# Reading a nanobody interface with a glutaredoxin family protein

The target was a glutaredoxin family protein: MGHIIFYTQPNCSLCDDAKLQISFAQEDINIKVTEVNIQQDDVLNELYCLSVPVLIDKDTGETIQEGNIDFVTIINFFESKYE

The starting nanobody, numbered sequentially along its chain: DVQLVESGGGLVQPGGSLRLSCAASGFLDFPLQKGWFRQAPGKEREFIGAIDIFGGRTFYAVSVKGRFTISRDNSKNTLYLQMNSLRPEDTAVYYCAASLSKGEEERNYNYWGQGTLVTVSS

A model of the two together, with the target as the first chain:
Amino acid sequence: MGHIIFYTQPNCSLCDDAKLQISFAQEDINIKVTEVNIQQDDVLNELYCLSVPVLIDKDTGETIQEGNIDFVTIINFFESKYE
Amino acid sequence: DVQLVESGGGLVQPGGSLRLSCAASGFLDFPLQKGWFRQAPGKEREFIGAIDIFGGRTFYAVSVKGRFTISRDNSKNTLYLQMNSLRPEDTAVYYCAASLSKGEEERNYNYWGQGTLVTVSS
Repeated sequence: MGHIIFYTQPNCSLCDDAKLQISFAQEDINIKVTEVNIQQDDVLNELYCLSVPVLIDKDTGETIQEGNIDFVTIINFFESKYE
Repeated sequence: DVQLVESGGGLVQPGGSLRLSCAASGFLDFPLQKGWFRQAPGKEREFIGAIDIFGGRTFYAVSVKGRFTISRDNSKNTLYLQMNSLRPEDTAVYYCAASLSKGEEERNYNYWGQGTLVTVSS
């Protein structure tokens, strides 16, 4: 079972699109998502305010994708890892 | 905000043991590693070791490998550093830290405690 950290913020259309793409990936593979609003922590906001949405694999710390998120990339990342 | 508080420091004789604790609070689901650093007087802060939060795997600096053990209590959000076979050169302020990424370098760690002093003296 994979685990994504999804760094996001309100009033972010790319983040809204990313949320939808993540839900599409969850229809095909078993992944848990921890959604983190970067505005709730000053360190996160400083690091990610210009980068969100950002998807991190919690198990490895690798960036899965950022900016323009598509569910195929998410699926391919986890399938290549757990095959 | 994530907050880290160390405890358990003190004076110990060479060859002795000491266990440090690091209590964590705040948004704890996103840091990827928690670890320990130390800083001896007049020296740069040195990486001691870390634990990967999801996988539970530990890494150690060569200087402490075999003598120090990092563990955690999942139910209490507490990280431990068990220090055995202590030597005078282990005298330092010990810091707990948490990281949004993986790495051994100080700059990879985003959250820091205030430190606890360990003195190893005969």

All structures and binding outcomes here were predicted by computation, not measured.

## The CDR1 and CDR3 loops

Trial 1 made p.Pro31Leu in CDR1. The starting design could not be placed reliably on the target, so Pro31 had no assignable contacts. The mutation improved predicted binding, and the variant became the reference, the best design so far and the basis for subsequent mutations. Leu31 only grazed target Lys58, so the benefit may have come from releasing proline's backbone constraint.

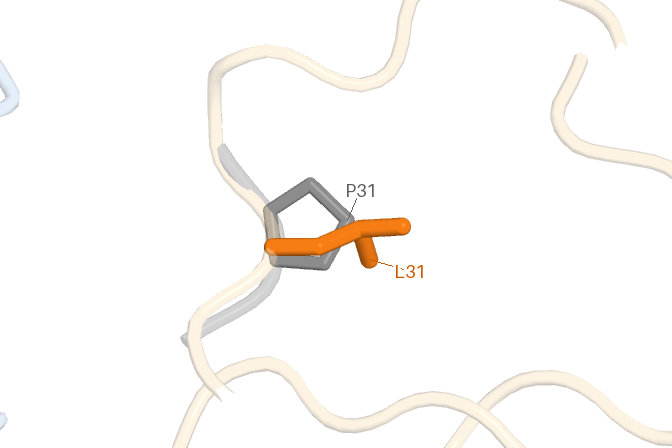
The p.Pro31Leu site, with the old side chain gray and the new one orange; target residues, blue in close-ups, were too distant to draw here. Throughout, dashed lines are the polar contacts of just the one model drawn; the description keeps to bonds found in a majority of the models.

Trial 2 made p.Lys102His in CDR3, where lysine hydrogen-bonded to the backbone of target Asp59 and rested on Thr60. The variant was expected to bind about as well as the reference, which stayed unchanged. His102 kept the Thr60 contact without the hydrogen bond, suggesting that this bond contributed little.

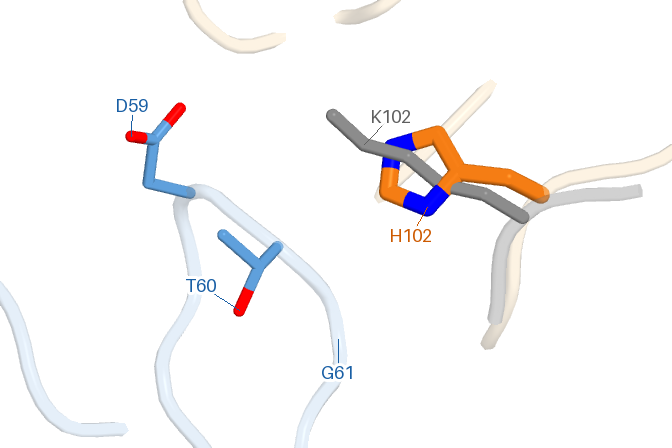
The p.Lys102His site beside target Asp59, Thr60 and Gly61.

Trial 3, p.Phe27Thr, replaced a CDR1 ring that lay against target Val36. The binder bearing it was predicted to engage the target about as tightly as the reference, and Phe27 stayed. Thr27 made no lasting contact, but binder Asp29 settled against target Thr34, perhaps compensating.

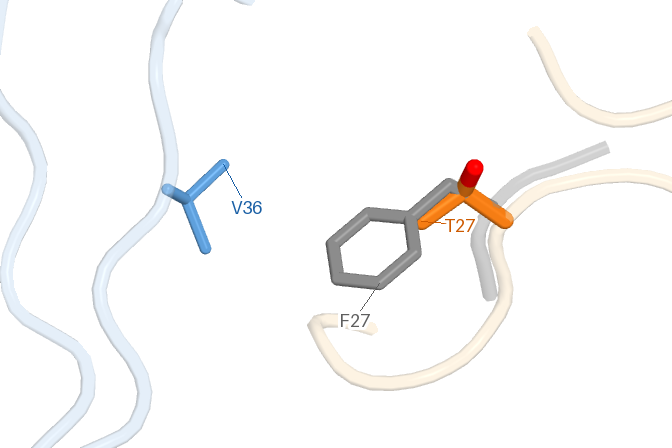
The p.Phe27Thr site with target Val36.

Trial 4, p.Leu100Val, shortened a CDR3 side chain that packed against Leu44 in a target helix. Its predicted effect was to improve binding, and it was carried forward. Val100 lightly brushed target Tyr7, Leu44, Leu47 and Tyr48. Binder Asn110 gained packing against target Val43, while binder Asp1 and Val2 lost hydrogen bonds to target Asp42 and Asp41, respectively. The smaller residue possibly let CDR3 sit more comfortably against the helix.

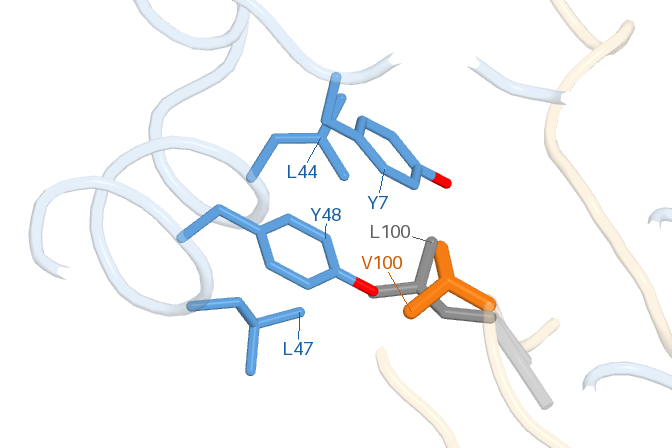
The p.Leu100Val site among target Tyr7, Leu44, Leu47 and Tyr48.

## Facing target Asp41, Val43 and Leu44

Trial 5 made p.Tyr111Phe in CDR3. The tyrosine hydrogen-bonded to target Asp41 and packed against both Asp41 and Val43. The variant was expected to bind less tightly than the reference and was set aside. Phe111 kept the packing but lost the bond, making the missing hydroxyl the likely cause. Elsewhere, binder Val2 regained its backbone bond to target Asp41, and binder Asn110 left target Val43.

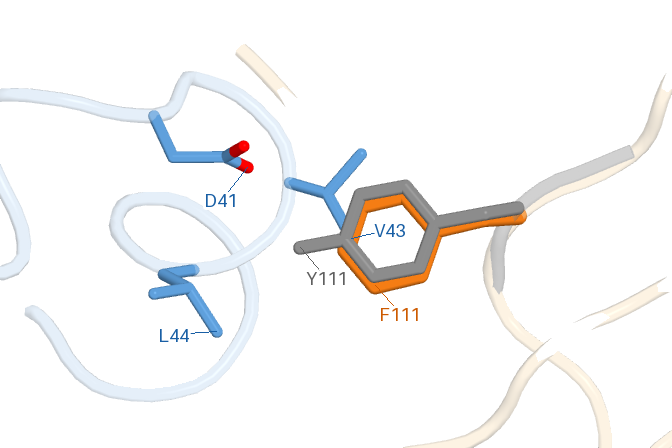
The p.Tyr111Phe site with target Asp41, Val43 and Leu44.

Trial 6, p.Phe30Ile, changed a CDR1 residue covering a hydrophobic patch of target Ile5, Tyr7, Val36 and Leu44. In the model, this binder engaged the target less tightly than the reference and was dropped. Ile30 reached only Val36 and Leu44. The reduced coverage probably outweighed a new backbone hydrogen bond from binder Leu31 to target Lys58.

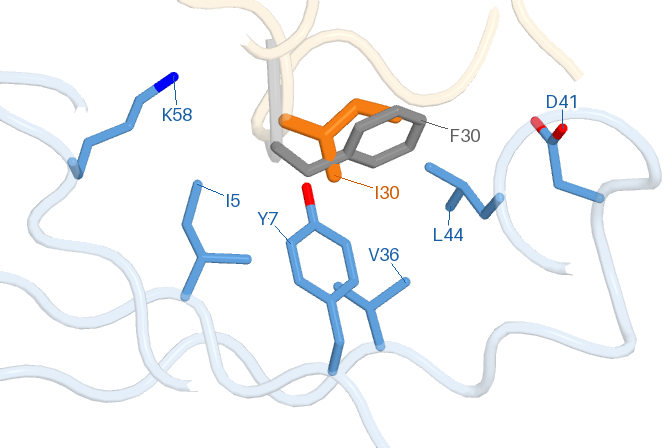
The p.Phe30Ile site, including target Ile5, Tyr7, Val36 and Leu44.

## CDR2 and the target's Asp59 loop

Trial 7 made p.Phe54Arg, replacing a ring that leaned on target Asp59. The mutation reduced predicted binding relative to the reference, so Phe54 stayed. Arg54 kept the packing, formed a salt bridge with Asp59, and hydrogen-bonded to target His3 and the backbone of Met1. These polar contacts may not have repaid the cost of desolvating and immobilizing arginine.

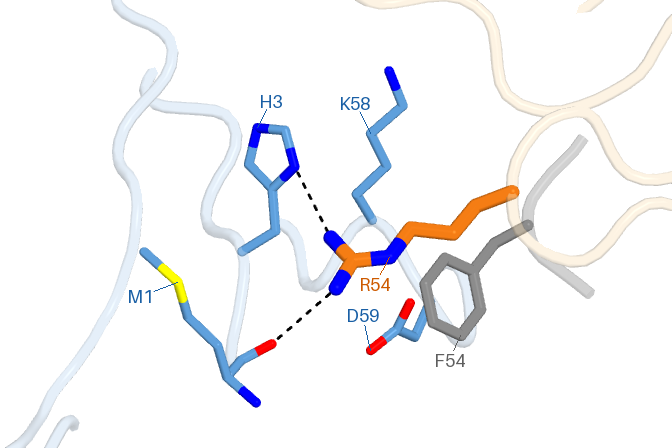
The p.Phe54Arg site with target Met1, His3, Lys58 and Asp59.

Trial 8, p.Gly55Asn, changed the neighboring glycine, which had no persistent target contact. The variant was expected to bind more tightly than the reference and took its place. Asn55 only skimmed target Asp59, but binder Phe54 now also packed against target Lys58, suggesting an indirect benefit through the shape of CDR2.

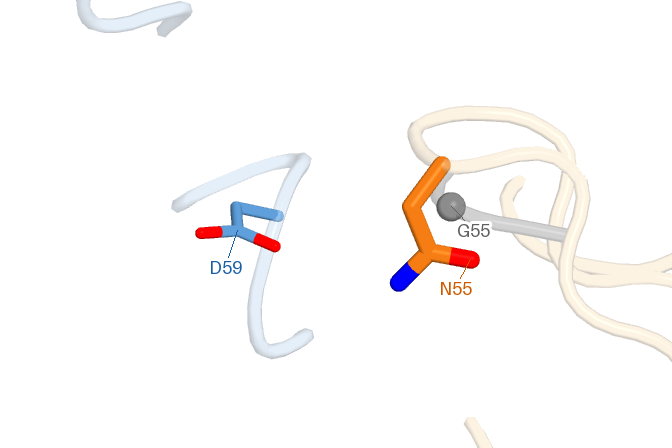
The p.Gly55Asn site near target Asp59.

## Side chains and backbone in CDR1 and CDR3

Trial 9 made p.Leu31Glu where leucine just reached target Lys58. The binder bearing it was predicted to engage the target far less tightly than the reference and was discarded. Glu31 likewise only grazed Lys58, forming no salt bridge, while binder Asp29 replaced binder Phe27 against target Thr34. These contacts did not explain so large a loss; an unpaired charge may have been costly here.

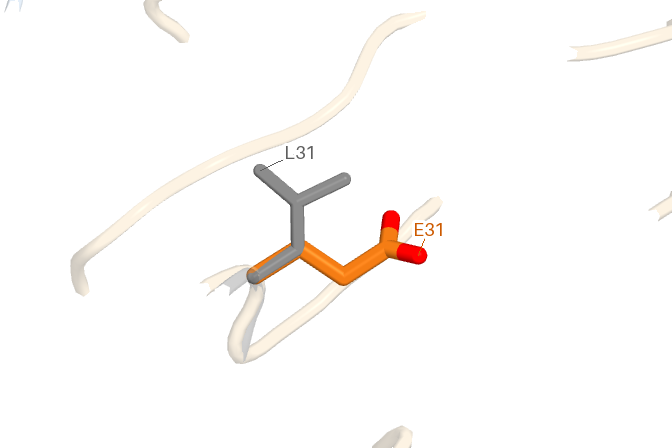
The p.Leu31Glu site, with no target residue near enough to draw.

Trial 10, p.Phe30Trp, enlarged the ring that now rested on target Tyr7, Val36 and Leu44. Its predicted effect was to reduce binding greatly, and the reference stood. Trp30 kept those contacts and added target Ile5 and Asp41, while binder Phe27 lost target Thr34. Together with the isoleucine result, this suggested a site fitted to phenylalanine, which isoleucine underfilled and tryptophan crowded.

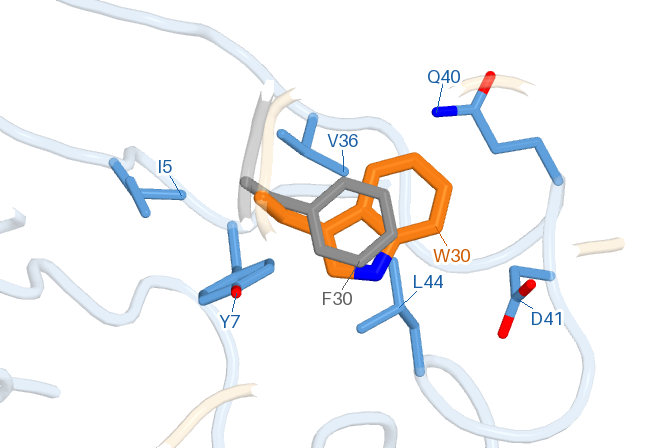
The p.Phe30Trp site, including target Ile5, Tyr7, Val36, Asp41 and Leu44.

Trial 11 made p.Tyr111His at the tyrosine that bonded to target Asp41 and packed against Asp41 and Val43. The variant was expected to bind far less tightly than the reference and was not kept. His111 retained the hydrogen bond but packed only against Val43, and binder Phe27 and Phe54 lost target Thr34 and Lys58, respectively. Read alongside the phenylalanine variant, this implied that both the bond and the larger ring mattered.

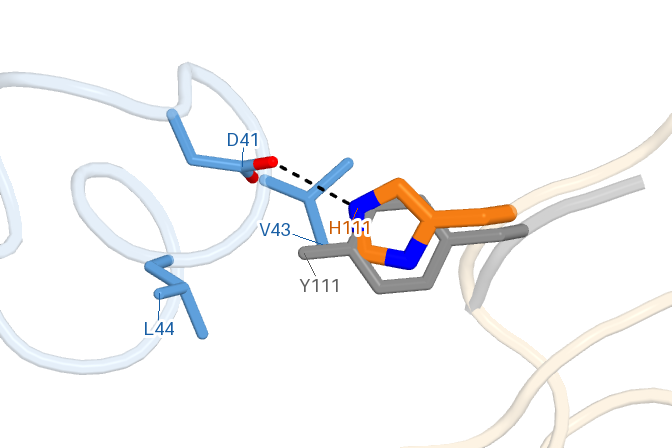
The p.Tyr111His site beside target Asp41, Val43 and Leu44.

Trial 12, p.Leu32Thr, changed a CDR1 leucine lying against target Lys58. This binder was modelled as engaging the target far less tightly than the reference, so Leu32 stayed. Thr32 had no stable contact, binder Phe54 left Lys58, and binder Lys102 lost its bond to target Asp59. Binder Leu31 did gain a backbone bond to Lys58, and binder Val100 packed against target Leu47. Leucine's hydrophobic bulk had probably steadied the surrounding contacts, since lysine offers a long hydrocarbon stem as well as a charge.

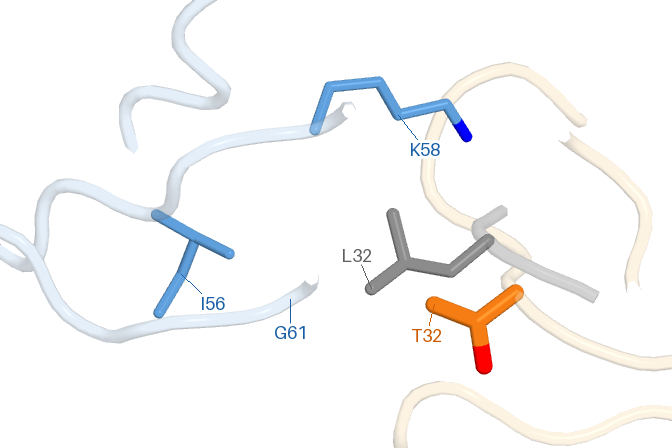
The p.Leu32Thr site with target Ile56, Lys58 and Gly61.

Trial 13 made p.Asp29Gly at a CDR1 residue whose backbone hydrogen-bonded to target Lys58. The variant was expected to bind about as well as the reference, which was retained. Gly29 made the same bond, presumably because it required no side chain.

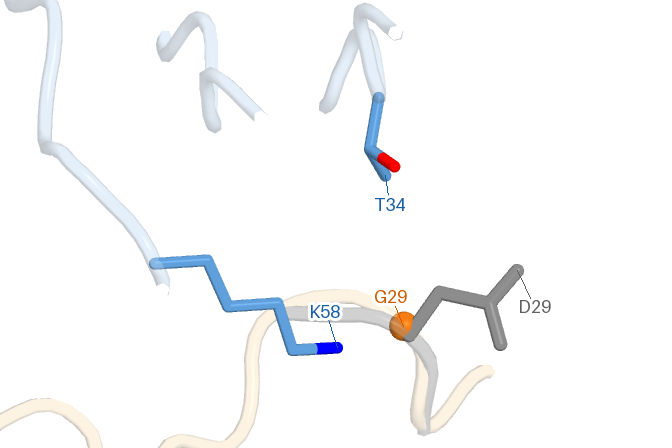
The p.Asp29Gly site with target Thr34 and Lys58.

Trial 14, p.Lys102Arg, replaced the lysine that bonded to the backbone of target Asp59 and now lay against Thr60 and Gly61. The binder bearing it was predicted to engage the target far less tightly than the reference and was dropped. Arg102 bonded to the backbones of Asp59 and Thr60 and packed against Thr60, but lost Gly61. The contacts alone did not account for the drop. Since histidine had been tolerated earlier, arginine's long reach and broad charged tip may have fitted poorly.

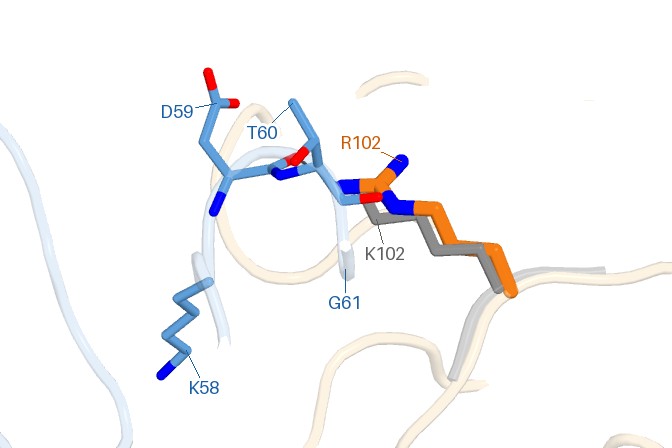
The p.Lys102Arg site along target Lys58, Asp59, Thr60 and Gly61.

## Around target Lys58 and Asp41

Trial 15 made p.Ile53Leu in CDR2, where isoleucine had only a glancing contact with target Lys58. The mutation improved predicted binding and entered the reference. Leu53 touched Lys58 just as lightly, but binder Leu31 gained a backbone bond to that lysine, and the backbones of binder Asp1 and target Gln40 became hydrogen-bonded. Binder Asn110 lost target Val43. The altered branching may have subtly reseated the binder.

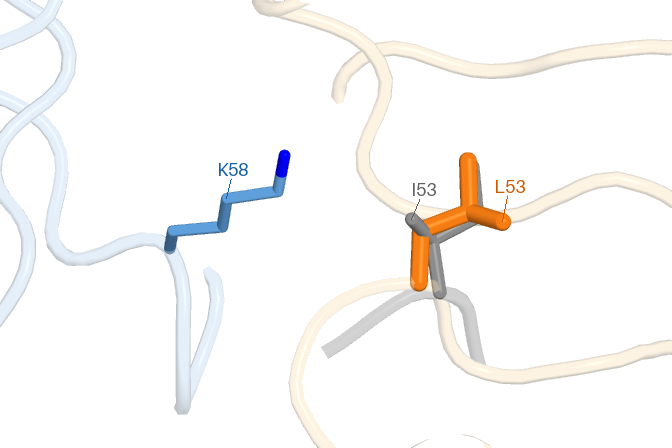
The p.Ile53Leu site near target Lys58.

Trial 16, p.Tyr111Ser, replaced the tyrosine that still bonded to target Asp41 and packed against Asp41 and Val43. Its predicted effect was to reduce binding greatly, leaving the reference unchanged. The variant could not be positioned reliably, so its contacts were unknown. Serine's hydroxyl probably fell short of Asp41, and it had no ring to supply the packing.

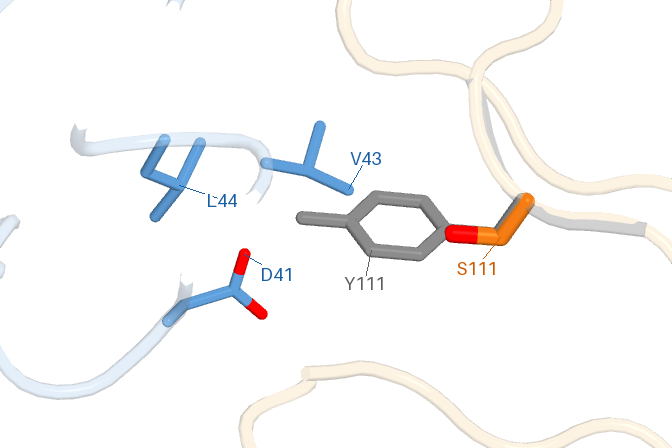
The p.Tyr111Ser variant laid onto the reference's pose, with target Asp41, Val43 and Leu44.

## The whole interface

The best design combined p.Pro31Leu/p.Ile53Leu/p.Gly55Asn/p.Leu100Val. It had a confidently modelled interface and was predicted to bind far better than the start.

Its sequence was: DVQLVESGGGLVQPGGSLRLSCAASGFLDFLLQKGWFRQAPGKEREFIGAIDLFNGRTFYAVSVKGRFTISRDNSKNTLYLQMNSLRPEDTAVYYCAASVSKGEEERNYNYWGQGTLVTVSS

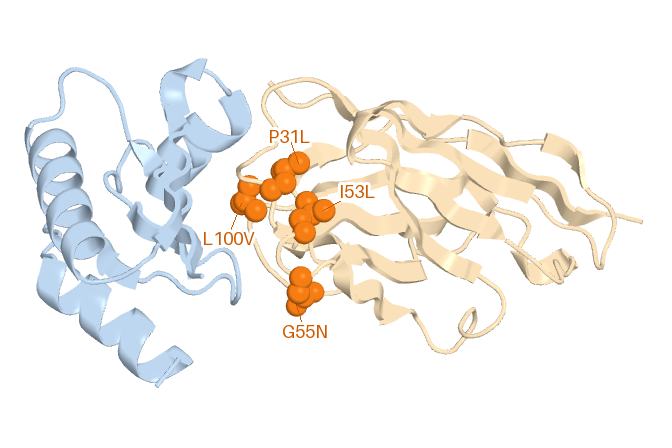
The final complex, with the target pale blue, the binder pale orange and the side chains that differ from the start as orange spheres.

The predictions favored an interface carried by binder Phe30, Leu32 and Tyr111. Position 30 suited a phenyl ring on target Tyr7, Val36 and Leu44, position 32 a hydrophobic side chain against target Lys58, and position 111 a ring and hydroxyl together at target Asp41 and Val43. Binder Phe54 added packing against target His3, Lys58 and Asp59.

Around these, the predictions preferred binder Leu31, Leu53, Asn55 and Val100, although their side chains made little direct contact. Threonine at 27, glycine at 29 and histidine in place of Lys102 were tolerated. They disfavored proline or glutamate at 31, threonine at 32, arginine at 54 or 102, and every replacement tried at 30 and 111. Overall, the predictions favored side chains of fitting size and shape over those that simply added contacts.